# Tuning a minibinder against a DUF4886 protein

Our target is a DUF4886 domain-containing protein from Verrucomicrobiota.

Target sequence: MHFPKILFFFLYLTITTFSFGEKILFIGNSYTSQCSRSIIDLFKNESPDWELTFHTKGGKDLAYHLADPTTKPMILSQKWDFVVLQEQSQKSGLGGKFSQGFRDAVNSFSTMIRKNGSTPCLYLTWGRKAGDKKNPKVYPDFQTMQKKIAYAYLEAGKESRARILPVGLAYSKIKQQDQALFESLYKRDGSHPSEIGSYIVSSVFWGGLTGKDPRNIKWRGGIEHPKAFRLRQVASASLQELRVN

Starting binder: MVIVDSLAILLDPRGRWFIIITIYDDNTIKIRLFRRDDDDKAEKIEERRVKDKRLARLLRALARAQSE

Folding the sequences together gives this model.
Amino acid sequence: MHFPKILFFFLYLTITTFSFGEKILFIGNSYTSQCSRSIIDLFKNESPDWELTFHTKGGKDLAYHLADPTTKPMILSQKWDFVVLQEQSQKSGLGGKFSQGFRDAVNSFSTMIRKNGSTPCLYLTWGRKAGDKKNPKVYPDFQTMQKKIAYAYLEAGKESRARILPVGLAYSKIKQQDQALFESLYKRDGSHPSEIGSYIVSSVFWGGLTGKDPRNIKWRGGIEHPKAFRLRQVASASLQELRVN
Amino acid sequence: MVIVDSLAILLDPRGRWFIIITIYDDNTIKIRLFRRDDDDKAEKIEERRVKDKRLARLLRALARAQSE
């Protein structure tokens, strides 16, 4: 009896030291693809056994992906641990048929993703730096745009039982603390993510997907120590806020 | 082994037969043939692996162009 128990314990320890990486599929557009280098490099350094696959269509929304003949095959091609869904930057919070279209697409994808044995995740995106000049009544400024986007994603996540990756909440926390740092999150177009913005995206993703605390990330992506740590603190706070609620 | 570019190729208009090409950062290329029935399920029929830097670079460019 004792010898088999000791052998089983040693074998169990050996098995538990093997790290089997999770598999992530990202579905979205340029808000995903333009962050992909930061996401890849962070995971290479912090969770190198994880496998990341990107399936993006420039400028397109989730409804486009539902109709696209290549997206469903990508989902069906293997059992993903996580499938991360990203809506076009403006659509989710516009209200009316646009917000309903977002919700419908999330529900359709989440059903498909769970049927395939995977966990659906929603990449809660950020508002544009100065709101959206193409939708000035709905999105007059960042605060209004971010509030509407966050509401849309949180509702869709609750309805579809998807995990939330709260990047836009991190953007809000940065703006409340440091306007200059907030502005540095954007490229010159006031929409797409800079290197700094990509770092907070990847930090939130790593924390939200692994369940580990982003404050413990060692990789800095070429960002100076104090700033990188501050961004990771905000990433951690955004995840903690979501868990309390 | 983390970075994956991917390319889906339909072999018929309904997507009953399709190929997934996965390109890893070590230049491994995984080519998988699938058959799909009408129930949103897919069966892997065949898998091949090739390690080739030139072909991986070409396929990455193709995958990224398809993403545009």

Every structure and outcome here is computed rather than measured, with changes in binding reflecting how a structure prediction model rates each variant's interface.

## 1. L10A and E68H

We begin with L10A and E68H, and the variant ranks far lower than the template, our name for the best design so far. Binder L10, on the first strand, rests against target P69, while E68, at the binder's tip, only grazes target G58. The variant cannot be placed reliably, so we have no new contacts to inspect. Alanine may be too short to reach the proline, but we cannot separate that from the histidine's effect.

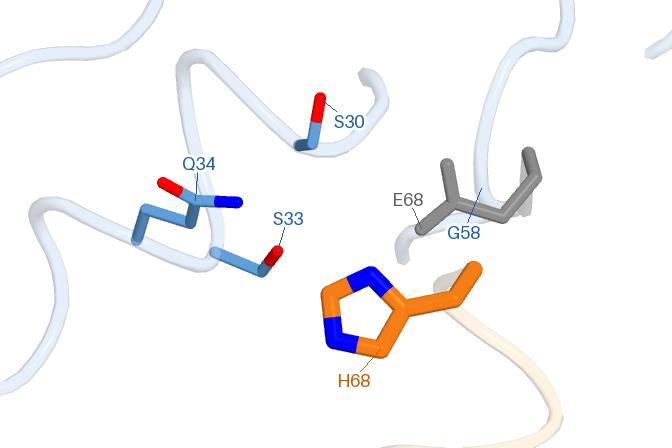
E68H near target S30, S33, Q34 and G58, with the old side chain in gray, the new one in orange and target residues in blue. The close-ups each come from a single predicted structure, whose polar contacts are dashed; a bond that most other predictions lack is treated as absent in the text.

## 2. M1F and F34Y

Together, M1F and F34Y are predicted to weaken binding. Binder M1 hardly meets the target, whereas F1 makes a backbone hydrogen bond with target P48. On the binder's third strand, Y34 keeps the packing against target S77 and adds a hydrogen bond to its backbone. Binder I3 also gains contact with target T53. These additions do not explain the loss.

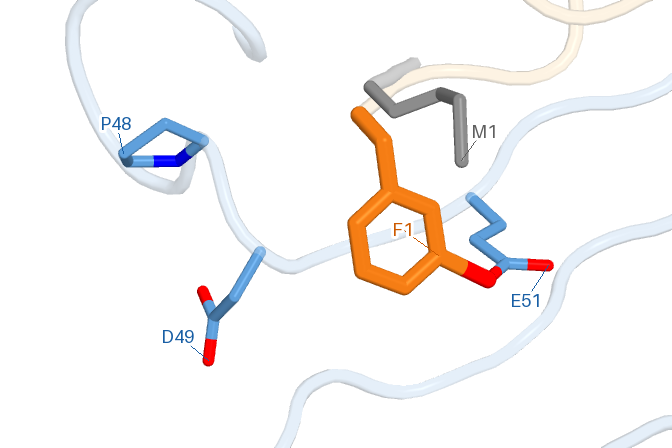
M1F beside target P48, D49 and E51.

## 3. V2A, F34A and Q66N

With V2A, F34A and Q66N, we get a large predicted loss. In the template, binder V2 lies against target K44 and L52, binder F34 covers target S77, and Q66, in the binder's helix, hydrogen-bonds through its backbone to target K57. No dependable arrangement emerges for the variant. Both alanines remove nonpolar surface, a plausible cost, though no single replacement can take the blame.

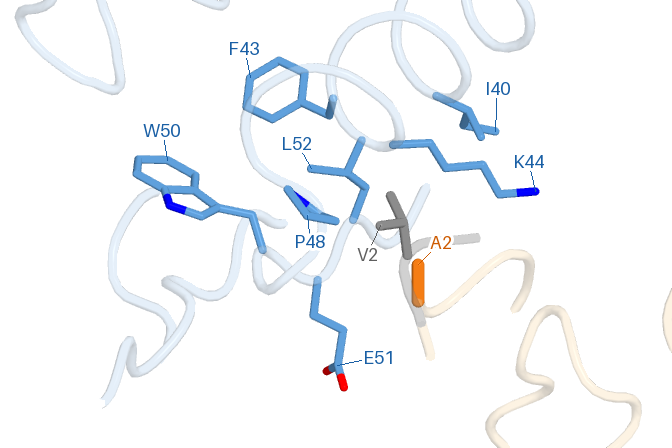
V2A laid onto the template's pose, among target I40, F43, K44 and L52.

## 4. F34V and E68L

Now take F34V with E68L, a pair that ranks far worse. Binder F34 had packed against target S77 and binder E68 had brushed target G58, but where their successors sit is uncertain. Valine keeps position 34 nonpolar, so if the trouble lies there, it probably concerns the reach or flat shape of the missing ring.

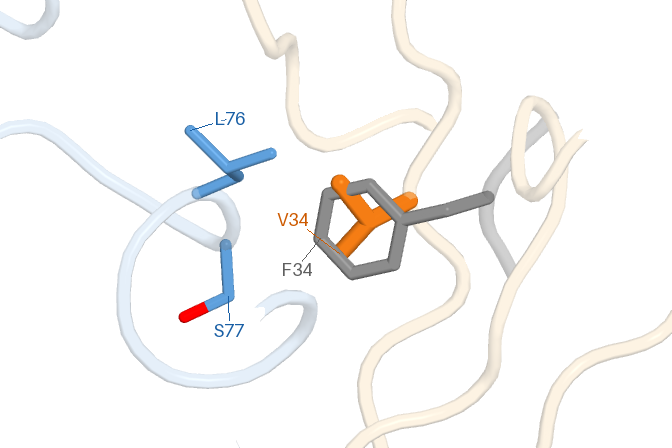
F34V with target L76 and S77.

## 5. S6E, K30F and D40S

The combination of S6E, K30F and D40S is predicted to be very harmful. Binder S6 sits against target M74, and D40, on the binder's fourth strand, forms a salt bridge with target K72. Binder K30 has no regular partner. Without a trustworthy model of the new complex, we can only infer that glutamate fits poorly beside methionine, or that the charge on D40 is missed.

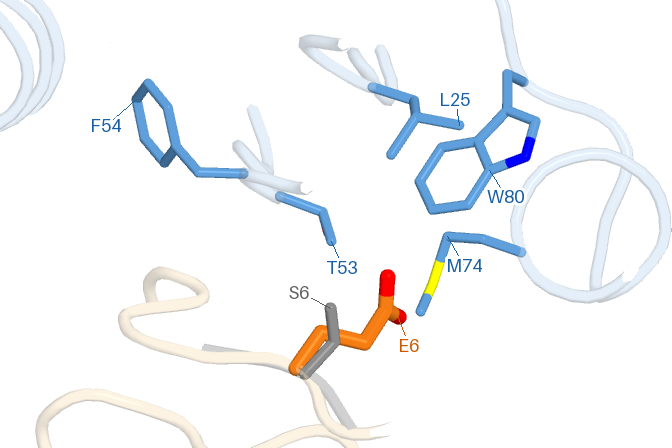
S6E laid onto the template's pose, near target T53, F54, M74 and W80.

## 6. S67W

Here we have one replacement, S67W, and it ranks lower. In the binder's helix, S67 hydrogen-bonds to the backbones of target T56 and G58. Tryptophan instead spreads over target S33, S36 and F54, with hydrogen bonds to F54 and T56. Elsewhere, binder R32 and K41 gain packing against target S77 and K115, respectively.

But notice what disappears: the bond to target G58, and the one from binder Q66 to target K57. The bulky ring may shift the helix end away from that target loop, costing more than the new packing returns.

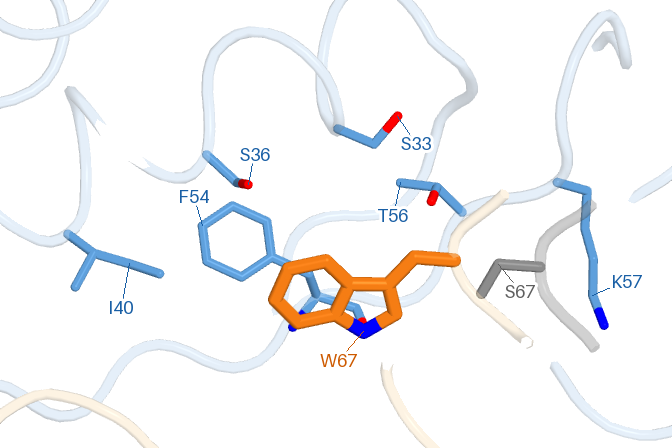
S67W among target S33, S36, F54, T56 and K57.

## 7. V4N, F18Q and R32H

What about V4N, F18Q and R32H? They are predicted to weaken binding greatly. Binder V4 pairs its backbone with target L52 and packs along that strand. F18, on the binder's second strand, meets target P73, and binder R32 hydrogen-bonds to the backbone of target S77. The variant's position is unresolved. Making nonpolar contacts polar could be responsible, as could histidine's shorter reach.

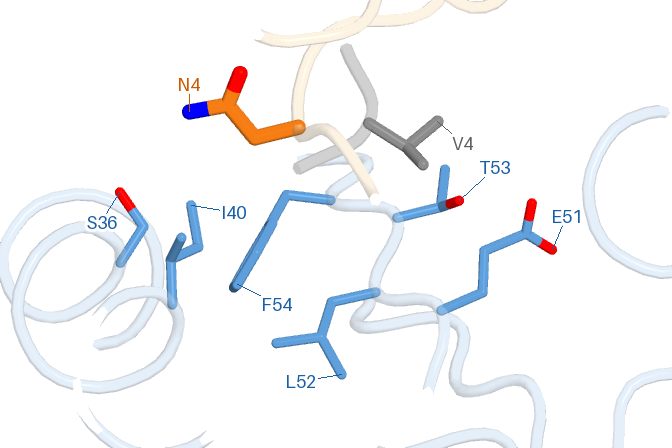
V4N alongside target E51, L52, T53 and F54.

## 8. A8P

Next comes A8P, which is predicted to strengthen binding. On the binder's first strand, alanine touches target T70, and proline keeps that contact while also reaching target M74. Proline often disrupts strands, but here its ring seems to fill space against the target helix, and its rigidity may help too. This replacement stands alone, so it earns the credit, and the variant becomes the template.

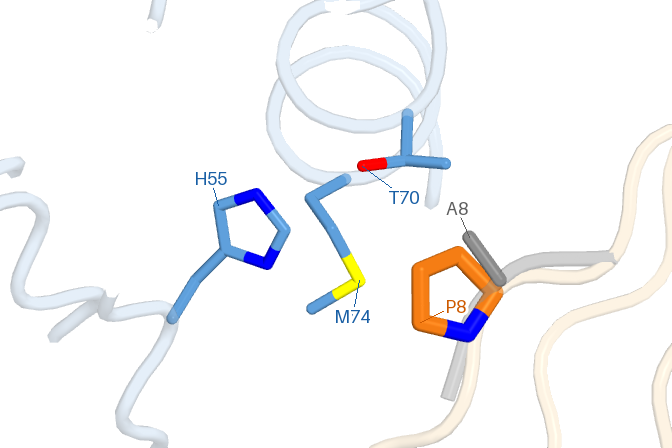
A8P with target H55, T70 and M74.

## 9. L10V, R49I and Q66A

Adding L10V, R49I and Q66A gives a predicted gain. Where binder L10 met target P69, valine meets both P69 and T70. Its branched shape suits a strand and offers more surface than the alanine of trial 1. Binder position 49 has no lasting target contact before or after, and binder A66 retains the bond to target K57, which uses only the binder's backbone. Valine is a tempting explanation, but it is not isolated. We carry all three forward.

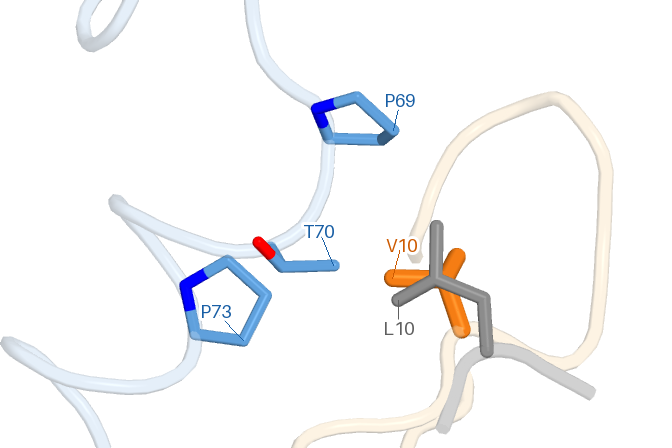
L10V facing target P69, T70 and P73.

## 10. R36K and E68R

The variant with R36K and E68R ranks higher. On the binder's third strand, lysine behaves much as arginine did, lying against target L76 with its positive charge near target K72. Binder R68, like the glutamate before it, just skims target G58. The contacts offer no clear reason for the gain, and both replacements enter the template.

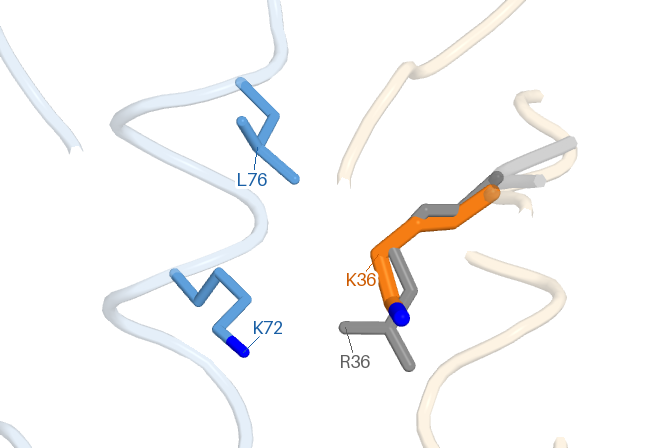
R36K next to target K72 and L76.

## 11. S6T, N27G and L33Y

When we make S6T, N27G and L33Y, the design ranks worse. Binder T6 still contacts target M74, and binder positions 27 and 33 have no steady target partner in either form. What changes is that binder V4 loses its backbone hydrogen bond with target L52. Threonine's extra methyl group might nudge the first strand, or the other replacements might act through the binder's fold.

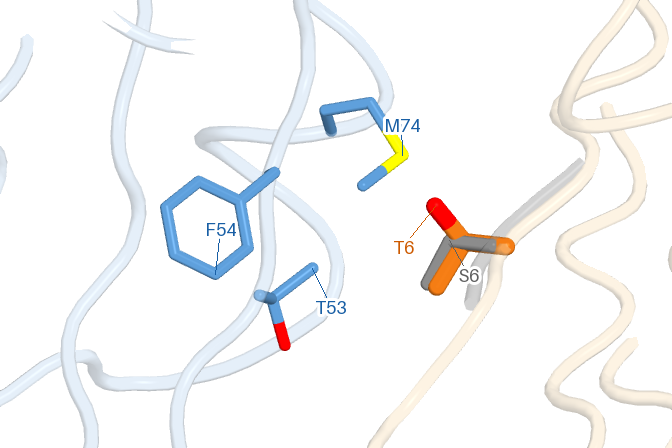
S6T near target T53, F54 and M74.

## 12. M1W, K36D and D39A

M1W, K36D and D39A bring a large predicted loss. In the current template, binder M1 lies against target K44 and shares a backbone hydrogen bond with target P48, whereas tryptophan makes only glancing contacts. Binder D36 forms a salt bridge with target K72 but gives up the packing against target L76. In a binder loop, A39 loses the backbone bond that D39 made to target K115, and binder V4 again loses its bond with target L52.

So we turn a repulsive pair of charges into an attractive one, yet the losses across the interface apparently outweigh it.

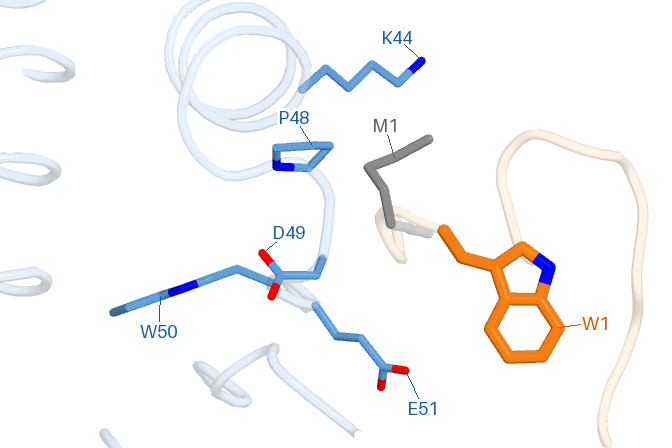
M1W beside target K44, P48, W50 and E51.

## 13. I3S, F18V and R68Y

With I3S, F18V and R68Y, the design ranks much lower. I3, in the binder's opening loop, nestles against target I40 and K44, while serine merely brushes target L52. Binder V18 still meets target P73, and binder Y68 loses the faint touch on target G58. Binder V2 picks up target I40 and L52, but binder V10 loses target T70. Reduced nonpolar bulk at positions 3 and 18 is a reasonable suspect.

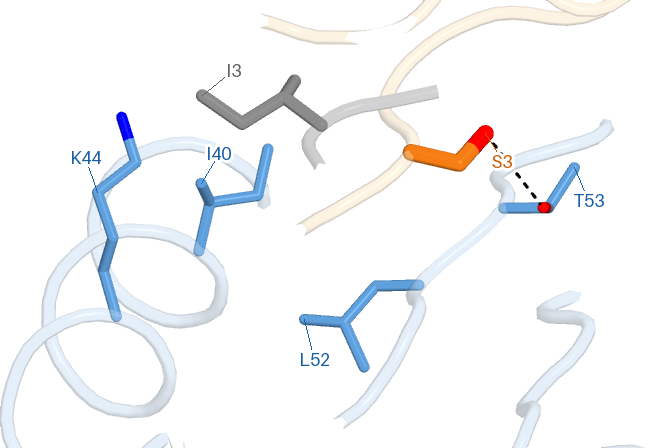
I3S with target I40, K44, L52 and T53.

## 14. S6D, I20L and D39Q

Consider S6D, I20L and D39Q, which are predicted to weaken binding sharply. I20, on the binder's second strand, fits against target P73, M74 and S77. Binder S6 also touches that methionine, and binder D39 bonds through its backbone to target K115. The variant finds no convincing placement. As in trial 5, an acid at position 6 may be unwelcome, although leucine's different branching could also spoil the fit.

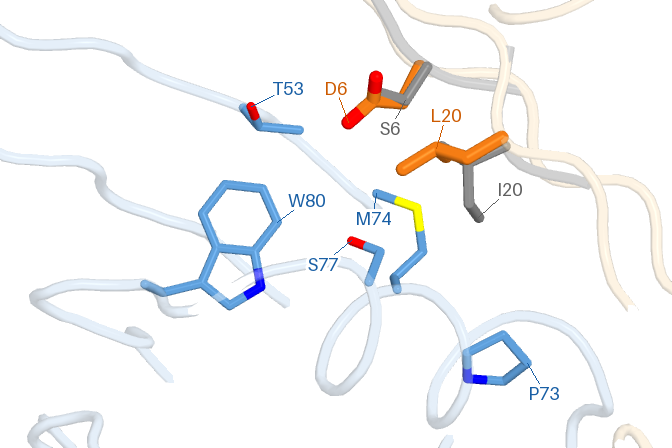
I20L and S6D near target T53, P73, M74 and S77.

## 15. I20Y and R32T

Pairing I20Y with R32T ranks far worse than the template. The prediction leaves the docking uncertain, so we reason from the old contacts. Tyrosine may be too large for the space binder I20 occupies against target P73, M74 and S77. Threonine is probably too short to reproduce the bond from binder R32 to the backbone of target S77.

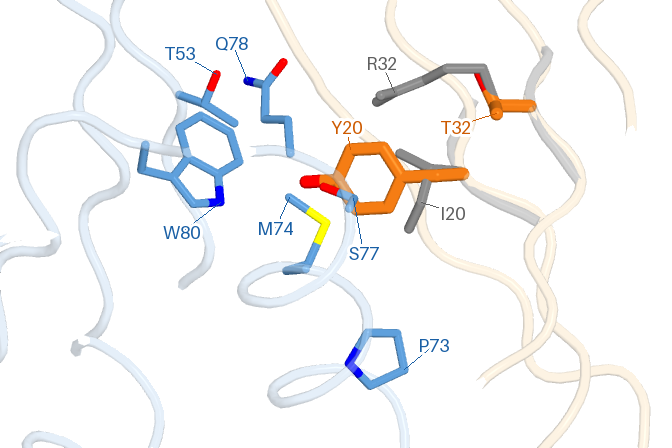
I20Y and R32T laid onto the template's pose, by target P73, M74, S77 and Q78.

## 16. G15A

On its own, G15A is predicted to be harmless, ranking about level with the template. The glycine, in a binder loop, has no consistent target contact, and alanine only just reaches target P69 and P73. So light a touch seems to matter little, and we keep glycine.

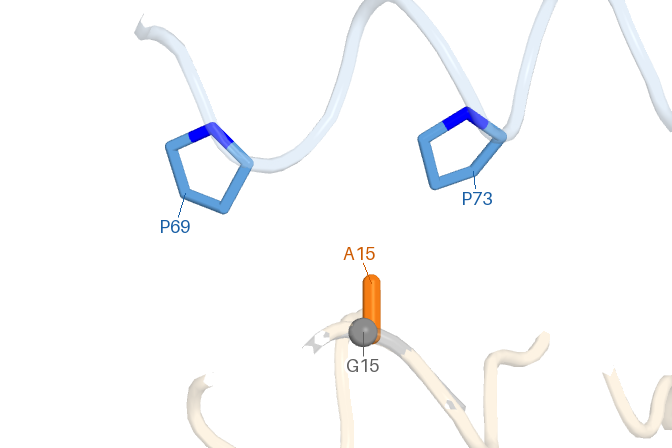
G15A with target P69 and P73.

## 17. I3E, V4Q and S67N

I3E, V4Q and S67N leave predicted binding about the same. Binder E3 keeps the packing against target I40, loses target K44 and forms a salt bridge with target R37. Binder Q4 gives up target T53 and adds a hydrogen bond to target E51, while preserving the backbone pairing with target L52. Binder N67 exchanges the bond to target G58 for bonds to target F54 and T56, and binder V2 settles against target F43, K44 and L52. Gains and losses may simply balance, and the template stays as it is.

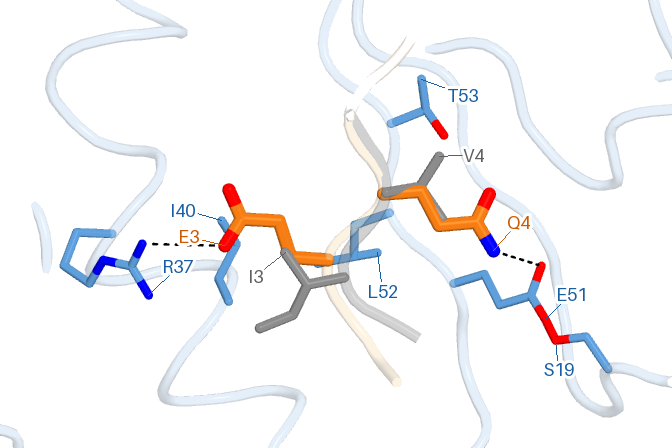
V4Q and I3E, with the old binder laid onto the new pose, near target R37, I40, E51, L52 and T53.

## What this target wants from a binder

Our best design is the template from trial 10, carrying A8P, L10V, R36K, R49I, Q66A and E68R. It ranks far higher than the start, and its interface is predicted with confidence.

Final binder: MVIVDSLPIVLDPRGRWFIIITIYDDNTIKIRLFRKDDDDKAEKIEERIVKDKRLARLLRALARAASR

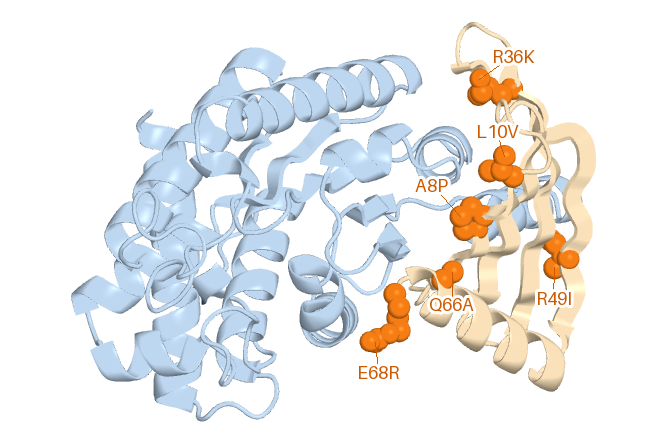
The whole final complex, with the target in pale blue, the binder in pale orange and side chains that differ from the start as orange spheres.

So what do we take home? The predictions favor a closely fitted, largely nonpolar sheet against the target surface from P69 to S77. Proline at binder position 8 has the clearest support. The other preferences on this face come from combined replacements and are more tentative: valine at 10, isoleucine at 20, phenylalanines at 18 and 34, and a small, uncharged serine at 6. Around them, the favored binder has a long R32 reaching the backbone of target S77, K36 and A42 against target L76, and an acidic D40 beside target K72.

The predictions also favor keeping the backbone hydrogen bonds from binder positions 1, 4, 39, 66 and 67 to target P48, L52, K115, K57 and G58, respectively. There is some freedom here, since E3, Q4 and N67 are tolerated together in a binder that keeps the strand pairing and finds alternative contacts.

On the binder, the predictions argue against tryptophan at 67 and, less directly, against acids at 6, aromatics at 1, reshaping I20, or shortening F18, R32 and F34. An extra hydrogen bond or salt bridge does not guarantee a predicted gain, so always ask what the rest of the interface gives up.